The target was a cupin domain-containing protein from Actinomycetota, with the sequence: MSPVVPIAARRRHETPAGVMTTLASPTLGATTRLSLWEVAMAAGASGPLHTIDSEQIWTLFEGEIAITVGERREVLRPGDTLAVAGGVGRQVQATTDARLLVCGNGDAVASVPGQPTPLGTPPWIA

The starting design was a 71-residue minibinder, with the sequence: SDDDLEPVPYQNSPDPDVKPYIFYRFDEDDPDLVTVYPGTIKKSGKRDYEEGVELTFNEALDFFPGMKDAR

This is the structural model for those sequences.
Amino acid sequence: MSPVVPIAARRRHETPAGVMTTLASPTLGATTRLSLWEVAMAAGASGPLHTIDSEQIWTLFEGEIAITVGERREVLRPGDTLAVAGGVGRQVQATTDARLLVCGNGDAVASVPGQPTPLGTPPWIA
Amino acid sequence: SDDDLEPVPYQNSPDPDVKPYIFYRFDEDDPDLVTVYPGTIKKSGKRDYEEGVELTFNEALDFFPGMKDAR
């Protein structure tokens, strides 16, 4: 069987923060551990404050975002790459229309800081 | 009450007999607040869910884009 996931097979989820498009995951292309998805945000959009229980790599291709990671604020511009440790709070704000790729574990679990019940694996990651 | 909880299928499950769901209830006084209860529904119909997580509705949609606006 071909391991290629064609562009037409990508799965899409719309949220208030942005459009999440899965490129590969355990349920899309049968990866064993990793997921890869695209995030598209409109200028002024903001994501929720949350944690992910495993490491992620963020690479920006278009526009500009600011990401708060723990107590630090990082500004990403096209071509910038940031590794985000598991368990650290994060929140993303788009300064412009922006497009980025994120890679992480396909079984990653999201939580809200300060609330003990985990929310589960976001559907674009699974 | 459990009868008022709205189940939404959330994600794929590695166990075909157990489906993950999110149950949720809007706050009676503040229409922008929702409590979500991550959980499962077994093939038998049995519901199991965790302690609630308080979110705004927009935050809930950021995590669970299939959630309905039933306020």
């Amino acid at each position: 069987m071909s391991p290629v996931v064609p562009i037409a097979a990508r799965r899409r989820h719309e949220t208030p923060a942005g459009v999440m498009t899965t490129l590969a995951s355990p349920t899309l292309g049968a990866t064993t551990r990793l997921s890869l998805w695209e995030v598209a945000m409109a200028a002024g959009a903001s994501g929720p404050l949350h944690t992910i229980d495993s490491e992620q790599i963020w690479t920006l291709f278009e526009g500009e975002i600011a990401i708060t990671v723990g107590e630090r604020r990082e500004v990403l511009r096209p071509g910038d790459t940031l590794a985000v440790a598991g368990g650290v709070g994060r929140q993303v704000q788009a300064t412009t229309d922006a497009r980025l790729l994120v890679c992480g574990n396909g079984d990653a679990v999201a939580s809200v800081p300060g609330q003990p019940t985990p929310l589960g694996t976001p559907p674009w990651i699974a | 009450s459990d009868d008022d909880l709205e189940p939404v299928p959330y994600q794929n499950s590695p166990d075909p007999d157990v489906k993950p769901y999110i149950f949720y209830r809007f706050d009676e006084d503040d229409p922008d607040l929702v409590t979500v209860y991550p959980g499962t529904i077994k093939k038998s119909g049995k519901r199991d869910y965790e302690e609630g997580v308080e979110l705004t509705f927009n935050e809930a949609l950021d995590f669970f884009p299939g959630m309905k606006d039933a306020r």

The site joined the target's His13 to Ala17 segment, the loop bearing Pro48 and His50, and a long loop stretch from Ala110 to Trp124. The binder met it with a helix, two strands and several loops. All structures and binding changes described here were predicted by computation, and none was observed experimentally. Each variant carried swaps in the template, the best binder so far, and was compared with it.

## Variant 1

With tyrosine in place of both Phe26 and Asp62, predicted affinity was roughly maintained. Position 26 made no lasting contact in either form. Asp62, on the binder's helix, had lain against the target's Pro16 and Pro48 and hydrogen-bonded to its Ala17 backbone. Tyrosine lost that bond and Pro16 but reached Met20, His50 and Trp124, perhaps an even trade. Neither swap was kept.

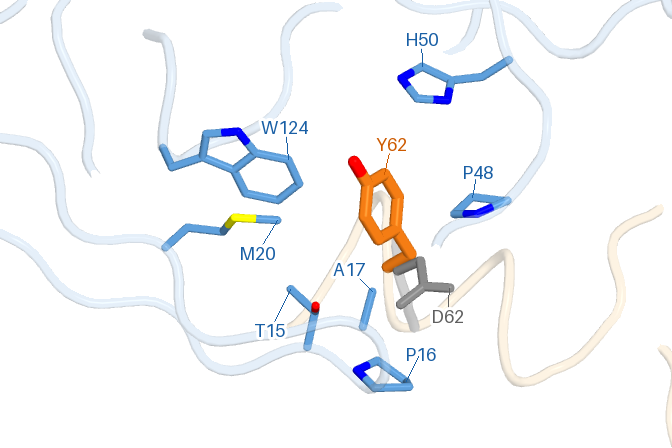
Tyrosine (orange) in place of Asp62 (gray), with target residues in blue, including Ala17, Met20, Pro48, His50 and Trp124. The close-ups each come from a single predicted structure, whose polar contacts are dashed; the discussion ignores those that don't recur across predictions.

## Variant 2

Consider aspartate in place of Asn58, phenylalanine in place of Leu61 and leucine in place of Pro65. Predicted affinity fell sharply, and no reliable binding arrangement emerged. Leu61 had rested on the target's Pro16, which Asn58 only grazed, while Pro65 had nestled among its His13, Thr15, Pro123 and Trp124. The three effects could not be separated.

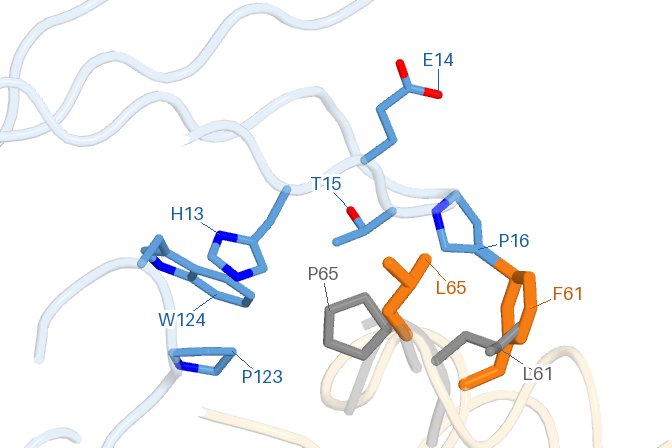
Leucine in place of Pro65 and phenylalanine in place of Leu61, near the target's His13, Pro16 and Trp124.

## Variant 3

With aspartate in place of Glu50 and threonine in place of Pro65, one would expect far weaker binding. The binder could not be placed with confidence. Shortening Glu50 may have cost its contact with the target's Thr117, but this variant also lacked the well-enclosed proline.

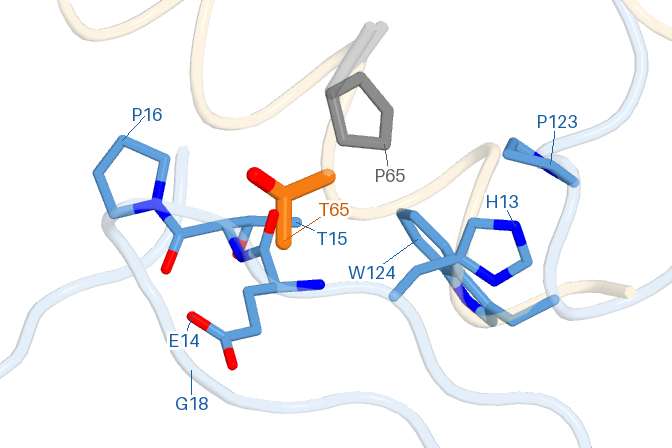
Threonine in place of Pro65, overlaid on the template's pose, near the target's His13, Thr15 and Trp124.

## Variant 4

When glycine in place of Pro38 and proline in place of Phe63 were modeled, the complex was greatly destabilized and its geometry uncertain. Pro38, on a binder strand, had touched the target's Thr117 and Leu119. Phe63 had filled a largely nonpolar hollow formed by its Pro48, His50, Ala110, Val112 and Leu119. Both swaps removed hydrophobic surface, and proline may also have distorted the helix.

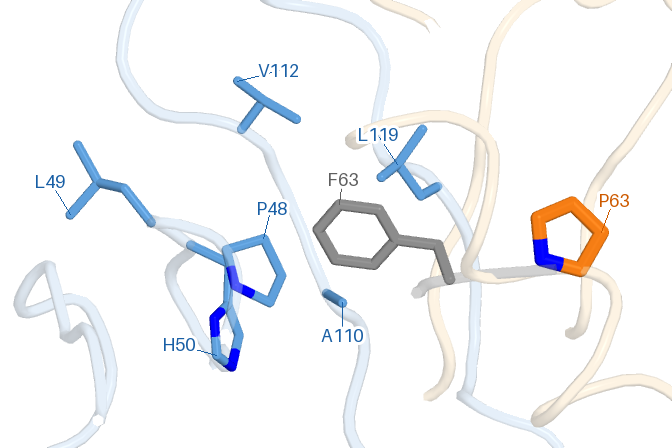
Proline in place of Phe63, overlaid on the template's pose, near the target's Pro48, His50, Val112 and Leu119.

## Variant 5

The variant with glutamine in place of Glu51 had about the same predicted affinity and was not adopted. This binder loop residue hydrogen-bonded to the target's Thr117 through its own backbone, so the bond survived the loss of charge.

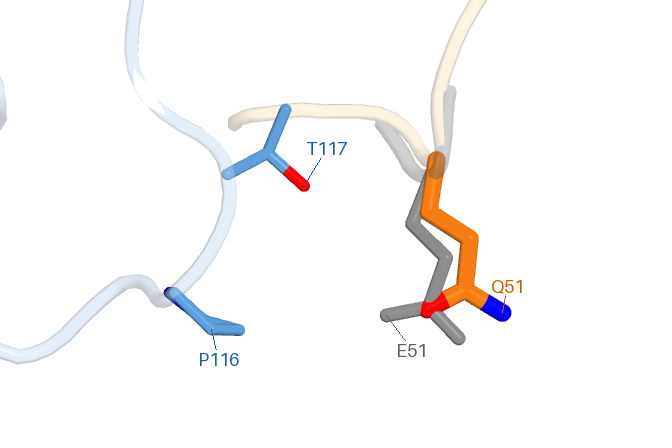
Glutamine in place of Glu51, beside the target's Pro116 and Thr117.

## Variant 6

Consider alanine in place of Glu51. Predicted affinity was neither appreciably raised nor lowered, and the template stood. The backbone bond to the target's Thr117 persisted with only a methyl side chain, suggesting that the main chain did the work here.

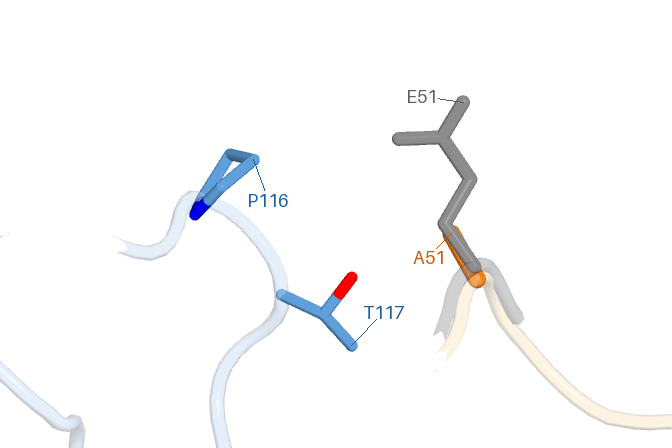
Alanine in place of Glu51, beside the target's Pro116 and Thr117.

## Variant 7

With threonine in place of both Tyr10 and Gly52, one would expect weaker binding. Tyr10, in a binder loop, had lain across the target's Gly120, Thr121 and Pro123 and hydrogen-bonded to the Thr121 backbone. The shorter threonine merely brushed that stretch, and the binder's Pro38 lost the target's Leu119. Position 52 skimmed the target's Gln115 either way, making the missing ring the likelier cause.

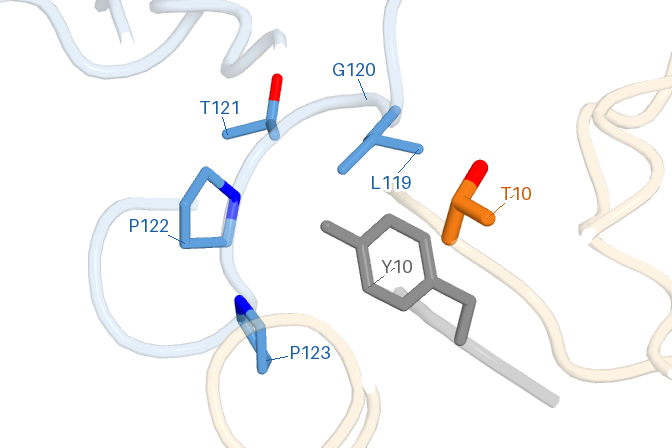
Threonine in place of Tyr10, along the target's Leu119 to Pro123.

## Variant 8

When arginine in place of Pro65 was modeled, the complex was severely destabilized, with no dependable placement. This lone swap showed that position 65 mattered in itself. A long, charged side chain probably suited the niche beside the target's Pro123 and Trp124 far less well than a compact nonpolar ring.

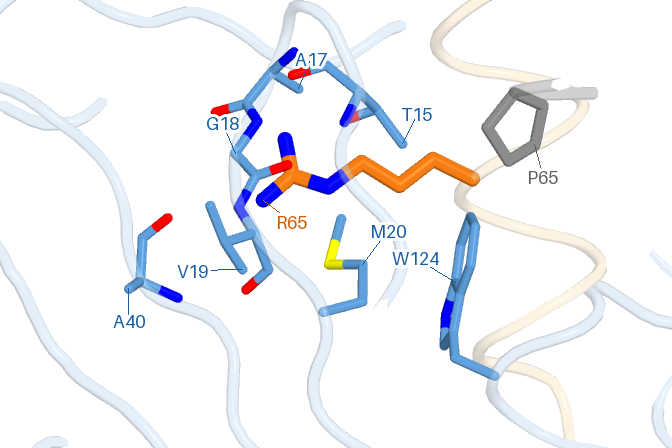
Arginine in place of Pro65, overlaid on the template's pose, near the target's Thr15, Met20 and Trp124.

## Variant 9

With valine in place of Pro38, proline in place of Glu54 and arginine in place of Phe64, predicted affinity decreased steeply, leaving the pose unresolved. Binder residues Pro38 and Phe64 had both covered the target's Leu119, an unpromising neighbor for a charge. Glu54 had made a backbone hydrogen bond to the target's Gln115, which proline, lacking an amide hydrogen, might disrupt. Any of the swaps could have contributed.

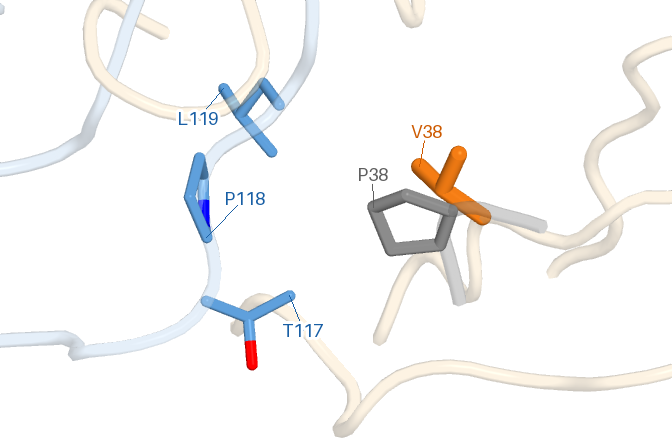
Valine in place of Pro38, overlaid on the template's pose, beside the target's Thr117 to Leu119.

## Variant 10

Consider serine in place of Pro65. Predicted affinity was greatly lowered, and no convincing complex formed. Since small serine fared like large arginine, crowding alone was an unlikely explanation. Proline probably supplied both a close fit against the target's His13 and Trp124 and a fixed turn just beyond the binder's helix.

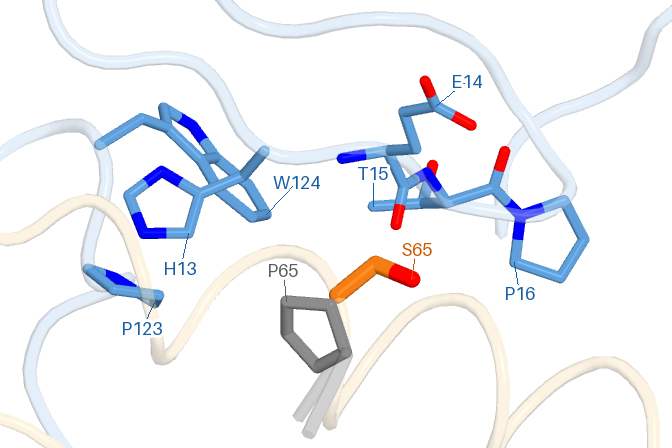
Serine in place of Pro65, overlaid on the template's pose, near the target's His13, Thr15 and Trp124.

## Variant 11

With aspartate in place of Leu55, tryptophan in place of Phe64 and alanine in place of Pro65, one would expect much weaker binding. The model settled on no trustworthy arrangement. Leu55 had only grazed the target's Val112, and Phe64 had leaned on its Leu119. Losing the proline may have sufficed, so little could be concluded about the other swaps.

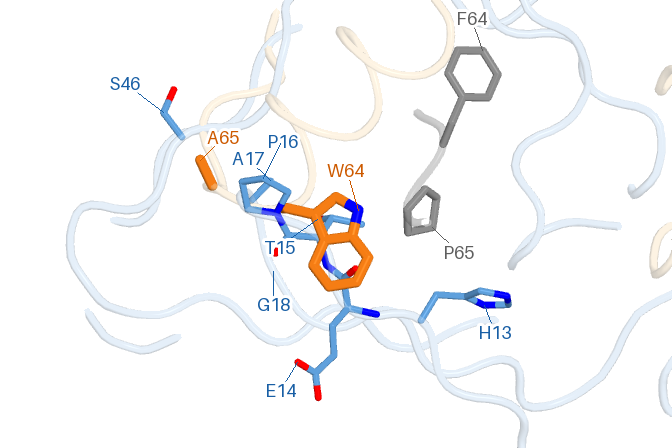
Alanine in place of Pro65 and tryptophan in place of Phe64, overlaid on the template's pose, near the target's His13 to Gly18.

## Variant 12

When proline in place of Val53 and methionine in place of Phe63 were modeled, the complex was destabilized. Of the target residues lining the Phe63 hollow, methionine retained only Leu119, suggesting that a flexible chain could not replace the flat ring. On the binder's strand, Pro53 lost the target's Thr117, and neighboring Glu54 lost its backbone bond to the target's Gln115. Both swaps plausibly took a toll.

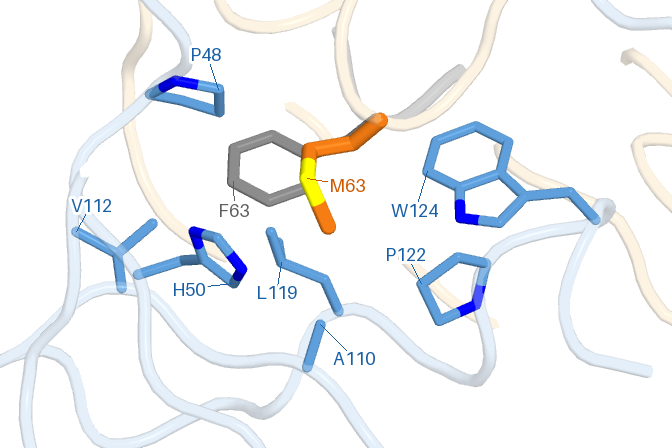
Methionine in place of Phe63, near the target's Pro48, His50, Val112 and Leu119.

## Variant 13

With aspartate in place of Glu50, methionine in place of Phe63 and lysine in place of Pro65, predicted affinity dropped drastically, and the binder's position became uncertain. The variant with methionine at 63 had previously kept a defined pose, so losing Pro65 from its niche beside the target's Trp124 was again the chief suspect.

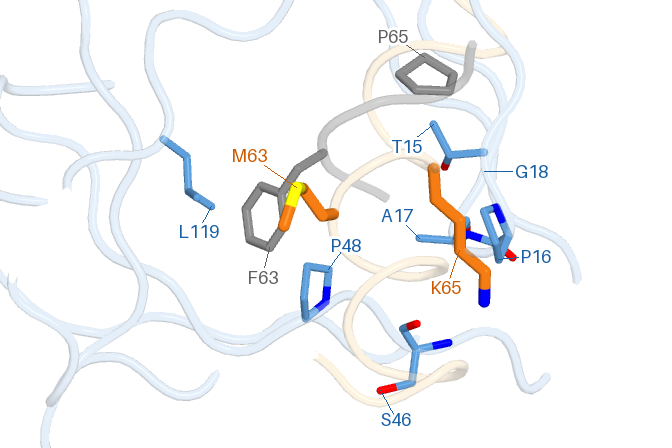
Lysine in place of Pro65 and methionine in place of Phe63, overlaid on the template's pose, near the target's Thr15, Pro48 and Leu119.

## Variant 14

Consider lysine in place of Leu33 and aspartate in place of Asn58. Predicted affinity was raised, and this variant became the template. Position 33 stayed clear of the target, while Asp58, on the helix, settled against the target's Pro16, which asparagine had scarcely reached. Neither swap could be credited alone, although aspartate now seemed an unlikely culprit in variant 2.

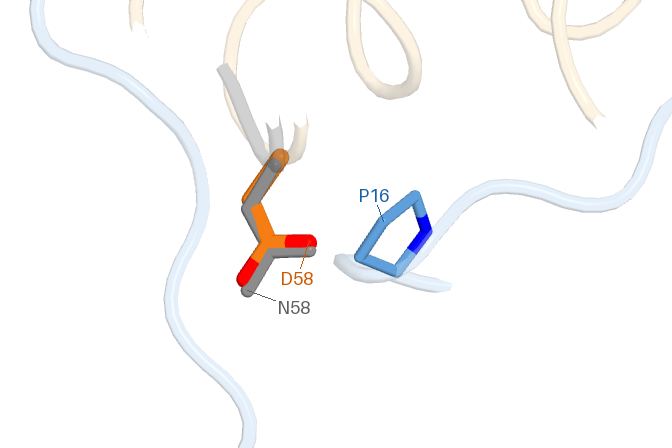
Aspartate in place of Asn58, beside the target's Pro16.

## Variant 15

With asparagine in place of Gln11 and aspartate in place of Phe63, one would expect far weaker binding. No credible docking remained. Gln11 had hydrogen-bonded to the target's Thr121 backbone, which a shorter amide might not reach. Aspartate at 63 would put a charge into the nonpolar hollow, probably the greater penalty.

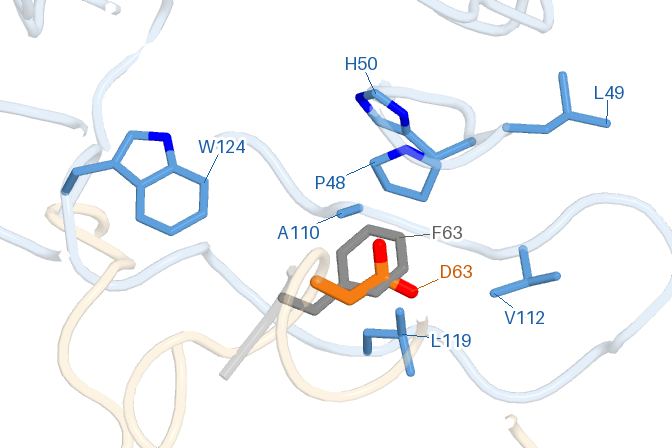
Aspartate in place of Phe63, overlaid on the template's pose, near the target's Pro48, Val112 and Leu119.

## Variant 16

When serine in place of Tyr10 and valine in place of Phe64 were modeled, the complex was strongly destabilized. In this template Tyr10 only skimmed the target's Leu119 to Pro123, and serine touched still less. Valine lost the contact that Phe64 had made with the target's Leu119. Both smaller side chains apparently left target surface uncovered.

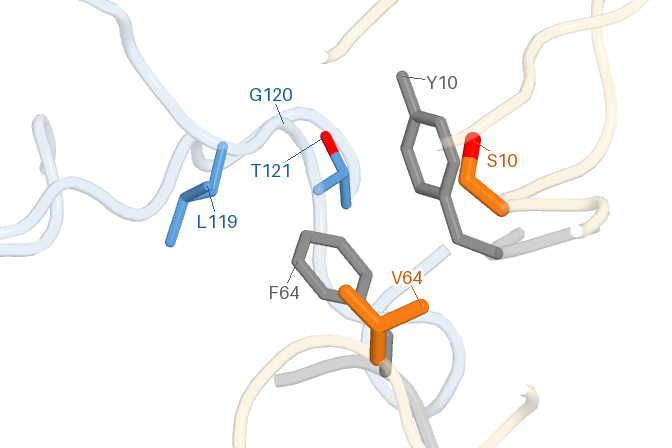
Serine in place of Tyr10 and valine in place of Phe64, near the target's Leu119 to Thr121.

## Variant 17

With glutamate in place of the binder's own Pro16, predicted affinity increased, and the swap joined the template. Neither residue made a sustained contact with the target from this loop position, so the contacts did not explain the gain.

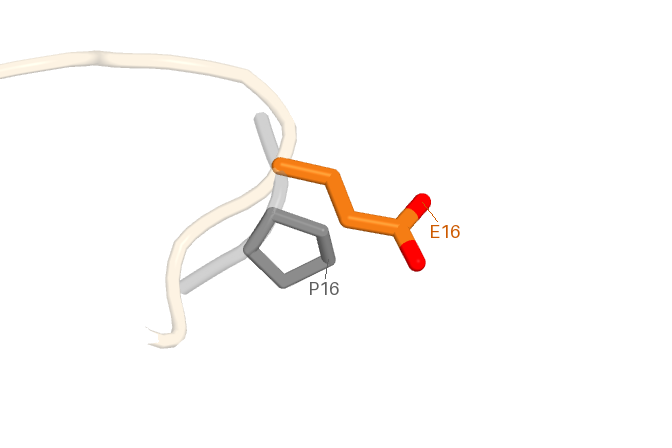
Glutamate in place of the binder's Pro16, with no target residue near enough to draw.

## Variant 18

Consider methionine in place of Tyr10 and isoleucine in place of Val53. Predicted affinity was lowered. Isoleucine kept valine's contacts with the target's Gln115, Thr117 and Leu119, while methionine only brushed its Thr121. The binder's Gln11, Asp58 and Phe63 lost their packing against the target's Thr121, Pro16 and Ala110, respectively, hinting at a small shift that either swap might have caused.

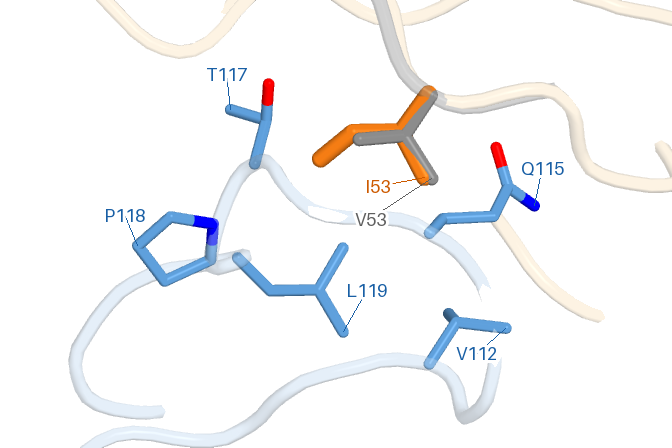
Isoleucine in place of Val53, near the target's Gln115, Thr117 and Leu119.

## Variant 19

With lysine in place of Glu50, proline in place of Glu51 and serine in place of Gly66, one would expect tighter binding, and all three were kept. Lys50 still lay against the target's Thr117, Pro51 preserved the backbone bond to it, and position 66 made no lasting contact. The binder's Gln11 exchanged packing against the target's Thr121 and Pro123 for a hydrogen bond to the Thr121 backbone, while Asp58 drew away from the target's Pro16. Proline may have stiffened the loop, but no swap was tested alone.

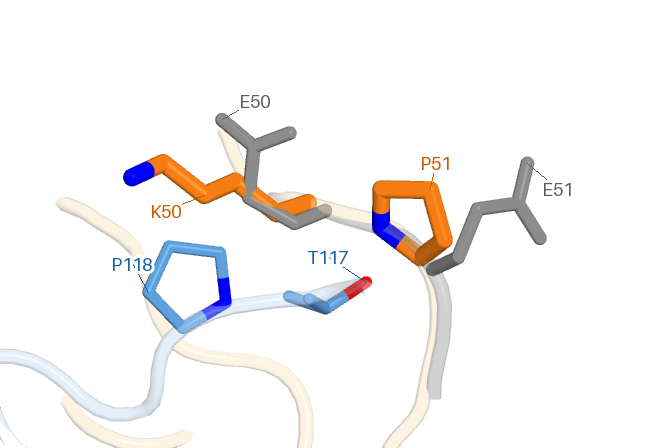
Lysine in place of Glu50 and proline in place of Glu51, beside the target's Thr117 and Pro118.

## What the predictions favored

Variant 19 was the best design overall, with a confidently modeled interface and far better predicted binding than the start. It carried Glu16, Lys33, Lys50, Pro51, Asp58 and Ser66 in the sequence: SDDDLEPVPYQNSPDEDVKPYIFYRFDEDDPDKVTVYPGTIKKSGKRDYKPGVELTFDEALDFFPSMKDAR

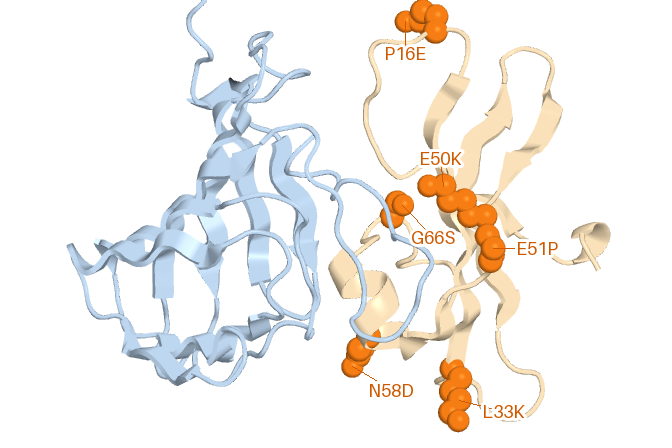
The final complex, with the target pale blue, the binder pale orange and side chains that differ from the start as orange spheres.

The predictions favored a binder that kept proline at 65, against the target's His13, Thr15, Pro123 and Trp124, and phenylalanine at 63, in the hollow between its Pro48 and Leu119. That leucine was also covered by the binder's Pro38, Val53 and Phe64, and Leu61 rested on the target's Pro16. Tyrosine at 10 seemed worth keeping despite its light final contact, although it and these nonpolar residues, Pro65 aside, were only changed in combination.

Hydrogen bonds ran from the binder's backbone at 51 and 54 to the target's Thr117 and Gln115, and from binder residues Gln11 and Asp62 to the target's backbone at Thr121 and Ala17. Position 51 accepted varied side chains, and 62 tolerated tyrosine. The gains came from swaps at the rim of the interface or away from it. The predictions argued against replacing Pro65, shrinking or charging the aromatic pair at 63 and 64, and putting proline into the binder's strand at 53 or 54.